# Design review: a minibinder for a probable cyclic pyranopterin monophosphate synthase

This site asks a binder to cover a hydrophobic patch while accommodating the charges around it. The patch lies along a helix of the probable cyclic pyranopterin monophosphate synthase from Methanosarcina acetivorans, flanked by lysine and arginine side chains and by a strand with exposed backbone.

Target sequence: MIFVEKSFTHIEADRARMVDISEKNNVLRMARAAGEIVLSAETMEKIRTGTVEKGNVFATARVAAVLAVKKTPETIPMCHQIPITGIDVDLEIGKDSVSAVVEVRTVGKTGVEMEALTGVSVALLTVWDMVKSAEKDETGNYPHTLIRNIRVLEKLKG

Starting binder, 65 residues: DEDEEYKRFFLRLFKMMKEVLERDGGNSDFVRELKEAFRELLESYIKRFPDDSELREEVEEVLSR

In silico complex, binder last:
């Protein structure tokens, strides 16, 4: 038993752990994040009718979000460069808000929730920047505009 | 001038998109999402500046790659 059995058991365990580590390191990973920006009725109407002076709000926010996801290592210093394979950005008009949902996918060693959160944050900030003239009051402040509920909805590790 | 601000903003996004596509381009799903969104921006740009055919053609070439 003693020497030979422990040697084989140890080698078998080490080999199994090496395989497990390799499979963990080469899996699909996904994260989905969401958030919303609360806007005035005037601004919501401008978005619905496509009359925002600075242009197409949702298309701009989608482009900005994708670019921000790809540039996350440049804005969040502790994030590593990740080989992102998929990004989906969904913006929806609600009653008094615009919601954003960003899904990011990779095959890699780390999760992508920071990328998804970055995409949501930039999408919503882009909406704000494009509509800020309609959101300001006479003092230049934003009495009703706010971003809220930025959070990770789901993480999956294949 | 609102028109000049619009054009400058559009061009900045176009440059950023080109840099990302050159660095990371290919047949990834994010490229599809980026190009689809930018095509919507281009359509809005054309409605506002219908005579800017040179920029339109440049953008369309990049989107068709």
């Amino acid at each position: 038993m003693i020497f030979v059995e422990k040697s084989f058991t140890h080698i078998e365990a080490d080999r199994a752990r090496m395989v497990d580590i390799s499979e963990k390191n080469n899996v699909l990973r996904m994260a989905r994040a969401a958030g919303e920006i609360v806007l005035s009725a005037e601004t919501m109407e401008k978005i619905r009718t496509g009359t925002v002076e600075k242009g197409n709000v949702f298309a701009t926010a989608r482009v900005a979000a994708v670019l921000a996801v790809k540039k996350t290592p440049e804005t969040i210093p502790m994030c590593h460069q990740i080989p992102i394979t998929g990004i989906d950005v969904d913006l929806e008009i609600g009653k008094d808000s615009v919601s954003a949902v960003v899904e990011v996918r990779t095959v890699g060693k780390t999760g992508v929730e920071m990328e998804a959160l970055t995409g949501v944050s930039v999408a919503l900030l882009t909406v704000w920047d494009m509509v800020k003239s309609a959101e300001k009051d006479e003092t230049g402040n934003y009495p009703h505009t706010l971003i809220r509920n930025i959070r990770v909805l789901e993480k999956l590790k294949g | 001038d609102e028109d000049e601000e619009y054009k400058r903003f559009f061009l900045r996004l176009f440059k950023m998109m080109k840099e990302v596509l050159e660095r990371d381009g290919g047949n990834s799903d994010f490229v599809r999402e980026l190009k689809e969104a930018f095509r919507e921006l281009l359509e809005s740009y054309i409605k506002r500046f219908p005579d800017d055919s040179e920029l339109r053609e440049e953008v369309e070439e990049v989107l068709s790659r």

The binder meets the site with its first two helices and the loop between them. Each candidate is made from the incumbent, the best design so far, and compared with it. All structures and effects on binding are presumably reasonable guesses from a structure prediction model, and none is measured.

## A37W

Ala37, on the binder's second helix, sits against target Arg62 and Val63. With tryptophan here, predicted affinity decreases. Trp37 keeps Arg62 but loses Val63, and a backbone hydrogen bond between binder Asp29 and target Thr85 disappears. The indole probably needs more room than this close approach allows.

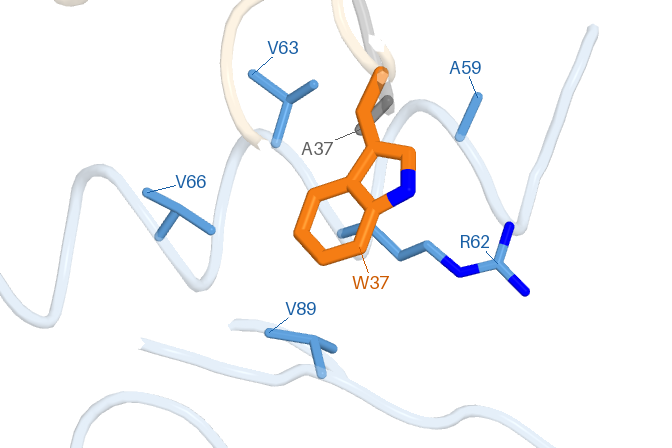
A37W near target Arg62, Val63 and Val66, with the old side chain gray, the new one orange and target residues blue. In every panel, a dashed line is a polar contact in that particular model; a bond that most other predictions lack is treated as absent in the text.

## L34M

Binder Leu34, also on the second helix, covers target Val63, Val66 and Leu67. Methionine is computed to be unfavorable. It retains only Val66, and binder Phe30 loses its backbone hydrogen bond to target Thr85. An unbranched chain seems to fit this patch less well than leucine.

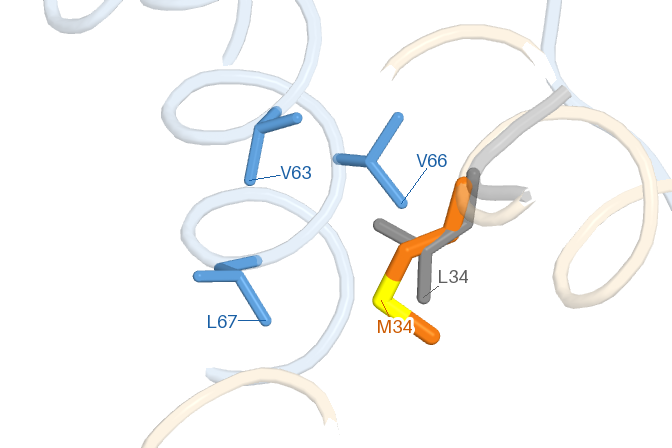
L34M beside target Val63, Val66 and Leu67.

## D24E

In the binder's connecting loop, Asp24 forms a salt bridge with target Lys70. Lengthening it to glutamate decreases predicted affinity. The bridge survives, but binder Glu33 loses its hydrogen bond to the target Val89 backbone, and binder Leu34 leaves Val63. Accommodating the extra methylene may shift the binder slightly.

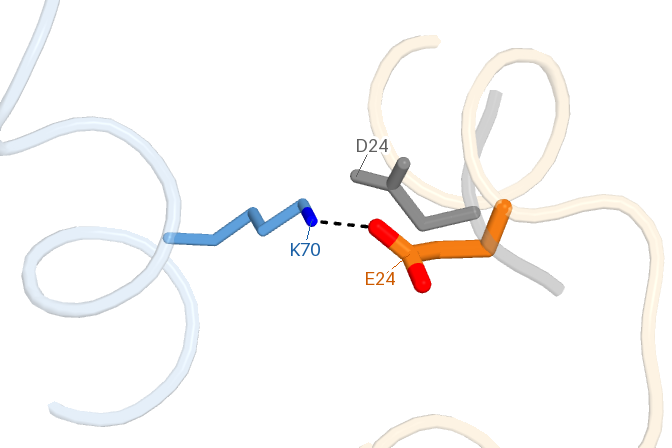
D24E with target Lys70.

## Y6D

Tyr6, early in the binder's first helix, rests on target loop residues Lys54 and Gly55. Predicted affinity decreases with aspartate, which only grazes Lys54. A complementary charge apparently cannot make up for the surface that the ring covers.

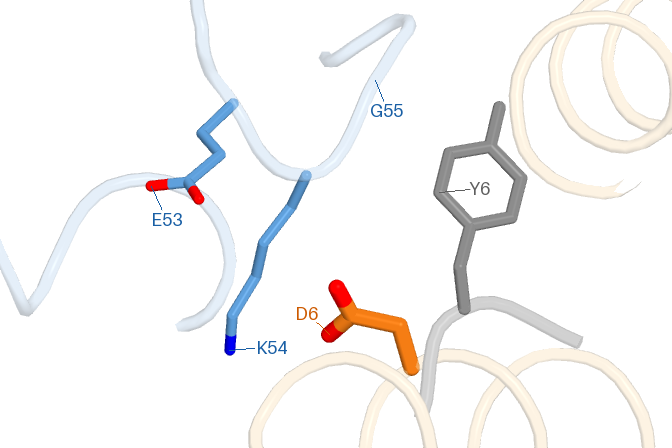
Y6D at target Glu53, Lys54 and Gly55.

## D29S

Binder Asp29, near the start of the second helix, forms a salt bridge with target Arg105 and a backbone hydrogen bond with Thr85. The serine replacement is computed to be unfavorable. Ser29 hydrogen-bonds to the Thr85 backbone, while binder Glu33 takes over Arg105 and releases the target Val89 backbone. This suggests that Arg105 is better served by an acid at position 29.

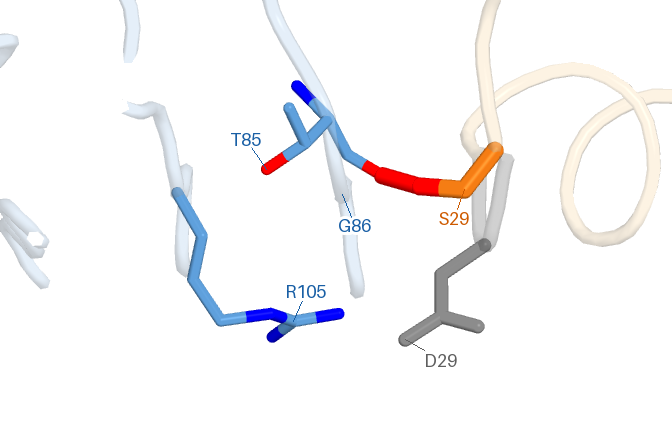
D29S near target Thr85, Gly86 and Arg105.

## L34F

This candidate puts phenylalanine in place of binder Leu34, over target Val63, Val66 and Leu67. Predicted affinity decreases. The ring reaches the same residues, but binder Phe30 and Glu33 lose their hydrogen bonds to the target strand. Its bulk may disturb the seating of the helix.

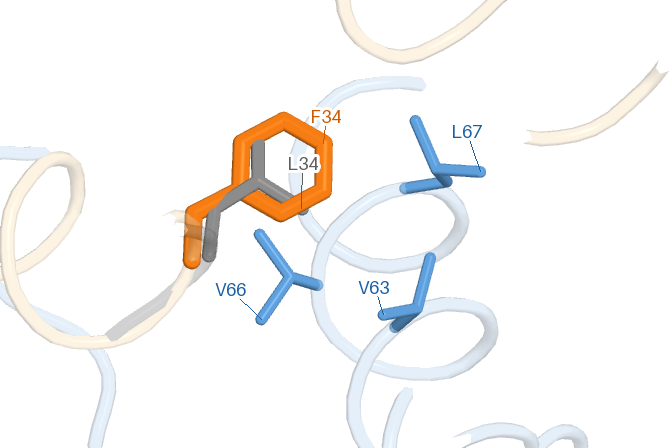
L34F against target Val63, Val66 and Leu67.

## L41F

Farther along the second helix, binder Leu41 contacts target Ala59, Thr60 and Val63. Phenylalanine is computed to be strongly unfavorable. The model cannot place this binder reliably, so its new contacts are unknown. A rigid ring may be too large for the space.

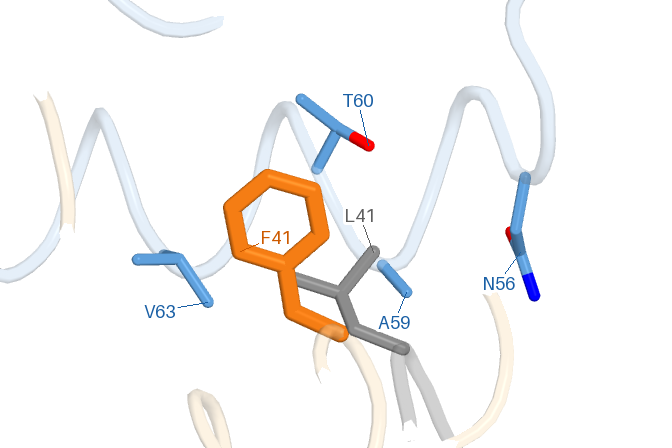
L41F with target Asn56, Ala59, Thr60 and Val63.

## L13T

Leu13, on the binder's first helix, lies just within reach of target Thr60, Val63 and Leu67. Threonine decreases predicted affinity. Thr13 does contact Val63, but binder Phe30 and Glu33 lose hydrogen bonds to the target strand. The local contacts do not explain this, though threonine's lower helix propensity could contribute.

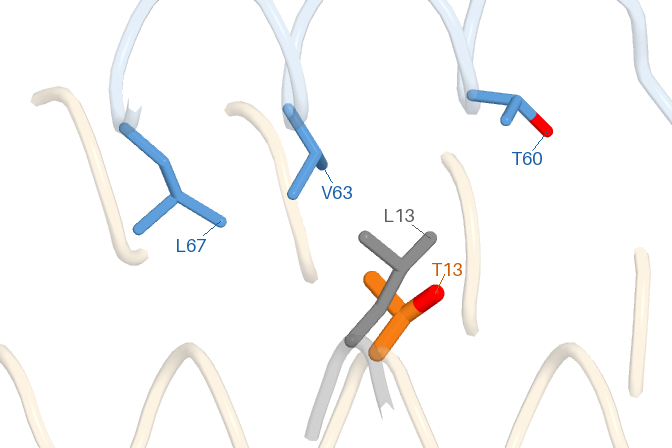
L13T facing target Thr60, Val63 and Leu67.

## F38D

Binder Phe38 leans on target Val63 from the second helix. With aspartate, predicted affinity decreases sharply, and no dependable binding geometry emerges. Burying a carboxylate against valine is likely costly, and removing the ring may also weaken the binder's own core.

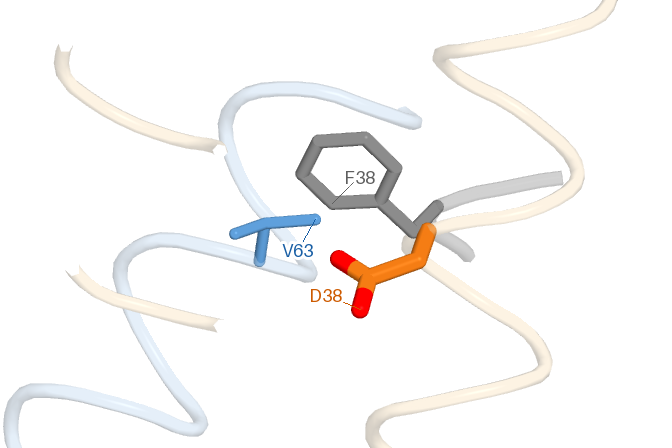
F38D beside target Val63.

## Y6T

Threonine replaces binder Tyr6, the ring lying over target Lys54 and Gly55. The change is computed to be unfavorable. Thr6 merely brushes target Glu53 and Lys54, and a new salt bridge from binder Glu5 to Lys54 does not compensate. Like aspartate, threonine is probably too short to cover the loop.

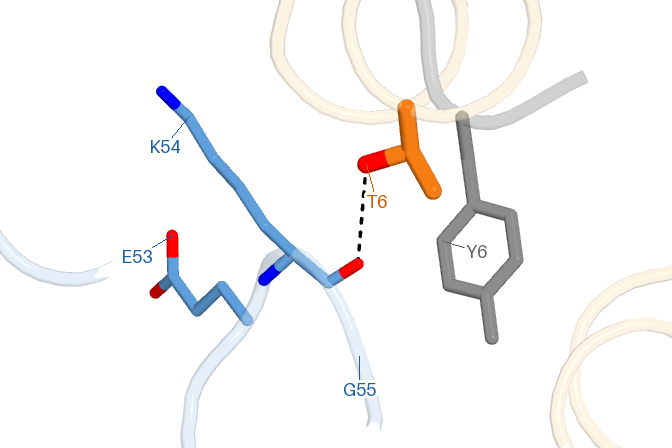
Y6T at target Glu53, Lys54 and Gly55.

## V20L

Late in the first helix, binder Val20 touches target Leu67 and Lys70. Leucine increases predicted affinity, and this candidate becomes the incumbent. Leu20 has the same partners, while binder Leu34 gives up Leu67. Leucine's longer reach may fill this space better, and it generally suits a helix better than valine.

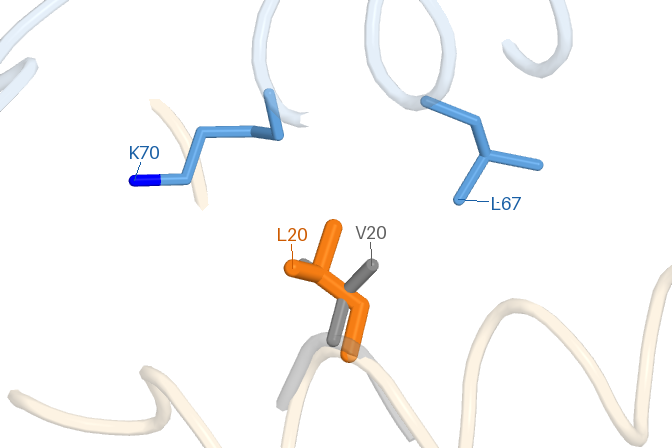
V20L against target Leu67 and Lys70.

## F30S

Binder Phe30 contacts target Lys70, Gly86 and Ile87, and its backbone hydrogen-bonds to Thr85. Serine is computed to be favorable and joins V20L in the incumbent. Ser30 keeps the backbone bond, hydrogen-bonds to Lys70 and nestles against Ile84 and Thr85. Binder Glu33 now lies against target Val66 and Val89, though it loses its bond to the Val89 backbone. A small polar residue probably fits between the lysine and the strand more easily than a ring.

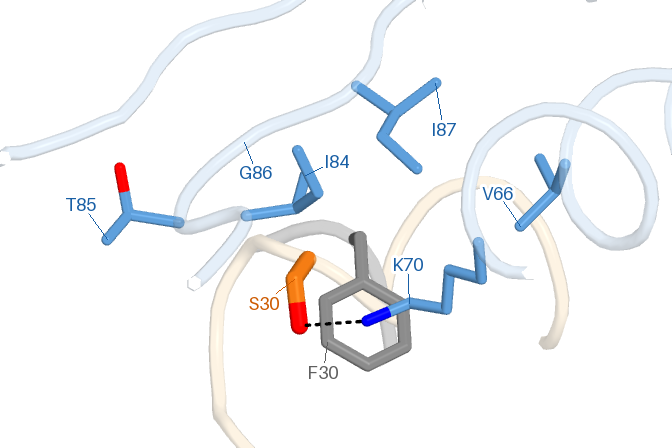
F30S among target Val66, Lys70, Ile84, Thr85, Gly86 and Ile87.

## E33L

On the incumbent's second helix, Glu33 forms a salt bridge with target Arg62 and touches Val66, Val89 and the like-charged Asp88. Leucine brings a large decrease in predicted affinity. Leu33 contacts Gly86 and Ile87 instead, while the binder loses the links from Ser30 to target Thr85 and from Arg32 to target Asp88. The bridge to Arg62 may be what holds this stretch in register.

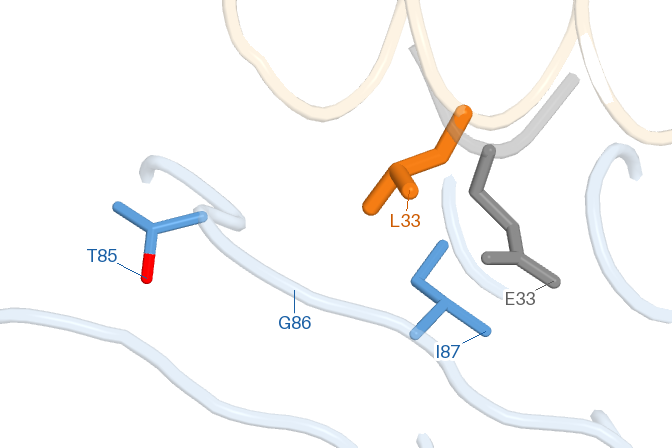
E33L near target Thr85, Gly86 and Ile87, with the old binder laid onto the new pose.

## E33R and R48V

This candidate reverses the charge of binder Glu33, a partner of target Arg62, and puts valine at binder Arg48, now only marginally in contact with target Glu53. The pair is computed to be strongly unfavorable, and the model settles on no trustworthy complex. Repulsion between Arg33 and Arg62 is plausible and agrees with E33L, but neither replacement is tested alone.

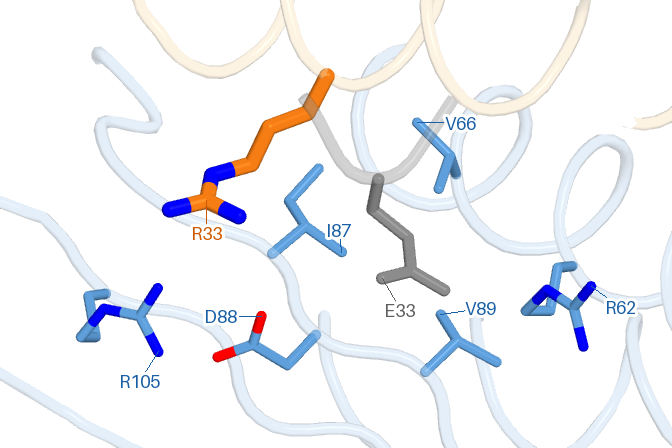
E33R with target Arg62, Val66, Ile87, Asp88, Val89 and Arg105.

## L34W

Binder Leu34 now contacts target Val63 and Val66. When tryptophan takes its place, predicted affinity decreases greatly. Trp34 touches only Val66. Taken with methionine and phenylalanine, this suggests that the patch selects for leucine's size and shape as well as its hydrophobicity.

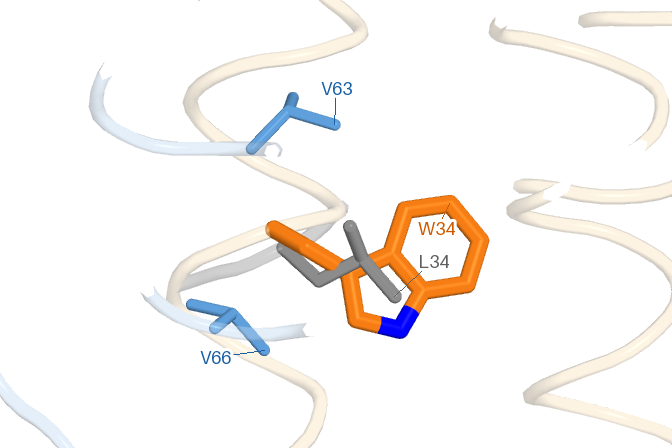
L34W beside target Val63 and Val66.

## L41Y

In the incumbent, Leu41 sits on target Ala59 and Thr60. Tyrosine is computed to be highly unfavorable. Tyr41 keeps Ala59 but trades Thr60 for Asn56, and binder Phe9 shifts from target Thr60 to Lys54. Since phenylalanine also fares badly, ring bulk is a likelier cause than the hydroxyl.

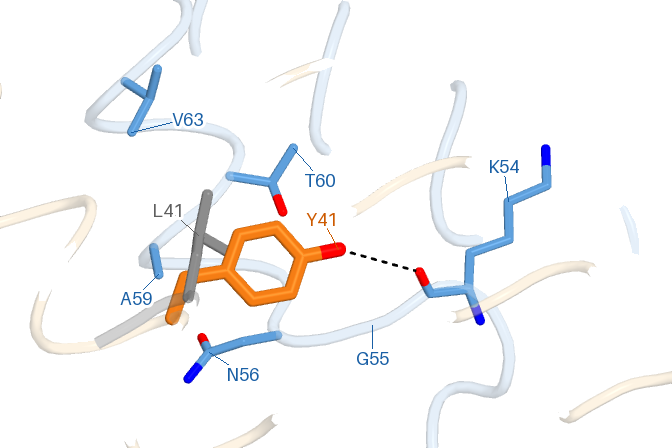
L41Y near target Lys54, Asn56, Ala59 and Thr60.

## F9N and D29E

Binder Phe9, on the first helix, touches target Thr60, while binder Asp29 pairs with target Arg105. With asparagine and glutamate in their respective places, predicted affinity increases, and both replacements enter the incumbent. Asn9 makes only glancing contact with Lys54, and Glu29 preserves the salt bridge. The contacts offer no clear explanation, and the gain cannot be assigned to either replacement.

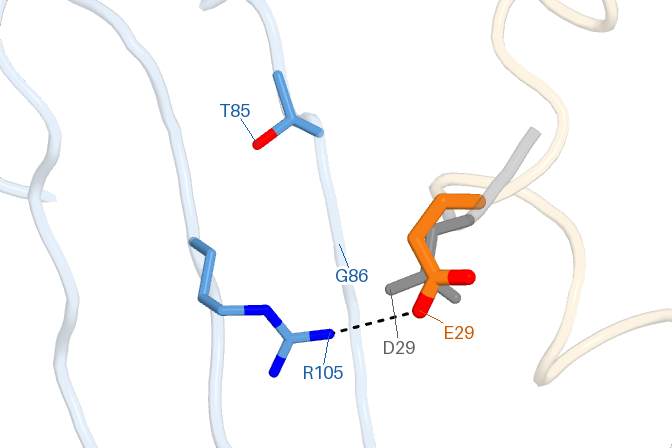
D29E near target Thr85, Gly86 and Arg105.

## A37E

Binder Ala37 lies against target Arg62. Glutamate here causes a steep decrease in predicted affinity. Glu37 does form a salt bridge with Arg62, but binder Ser30 loses contact with target Thr85, and binder Arg32 loses its bridge to target Asp88. As with tryptophan, crowding is a likely cause. Binder Glu33 and Glu40 also already serve Arg62, so another acid may add mostly repulsion.

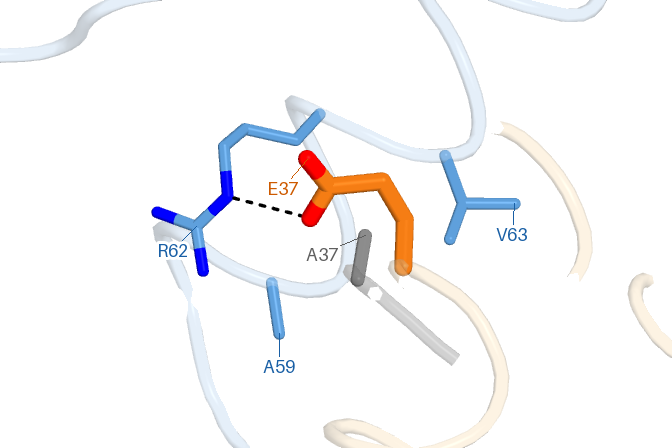
A37E beside target Ala59, Arg62 and Val63.

## The final design

The best design overall carries V20L, F30S, F9N and D29E. Its predicted affinity is far higher than that of the starting binder, and its interface is modelled with confidence.

Final sequence: DEDEEYKRNFLRLFKMMKELLERDGGNSESVRELKEAFRELLESYIKRFPDDSELREEVEEVLSR

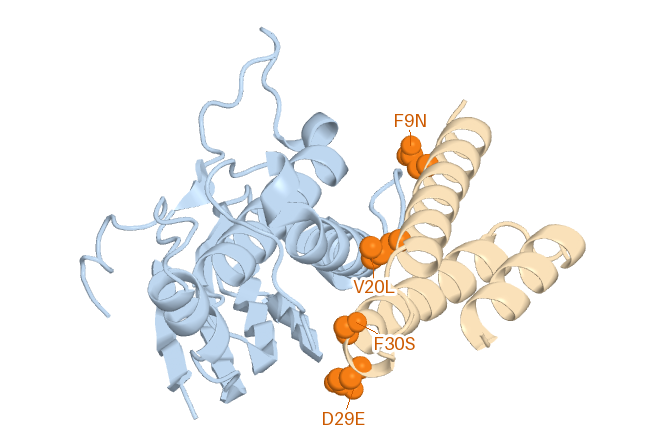
The whole final complex, with the target pale blue, the binder pale orange and side chains that differ from the start as orange spheres.

## What this target wants

The predictions favor a closely fitted hydrophobic center. Binder Leu34 and Phe38 cover target Val63, with Leu34 also reaching Val66. Binder Leu41 covers target Ala59 and Thr60, and binder Met16 and Leu20 cover target Leu67. Leucine is preferred over every alternative tried at binder positions 13, 20, 34 and 41. Position 37 does best as a small alanine, and position 6 with a tyrosine ring over target Lys54 and Gly55.

Around that center, the predictions favor well-placed polar partners. Target Lys70 takes binder Asp24 and the small, hydrogen-bonding Ser30. Target Arg62 takes binder Glu33 and Glu40, and target Arg105 takes an acid at position 29. Glu29 and Asn9 are supported only as a pair. The final model also links binder Arg23, Arg32 and Ser44 to target Glu74, Asp88 and Asn56, respectively, though none of these binder positions is varied.

The predictions argue against aromatic rings at binder positions 34, 37 and 41, aspartate at 38, short side chains at 6, lengthening Asp24, and removing the acid at 29 or 33. An added salt bridge appears to be a poor trade where it disturbs the fit of the second helix.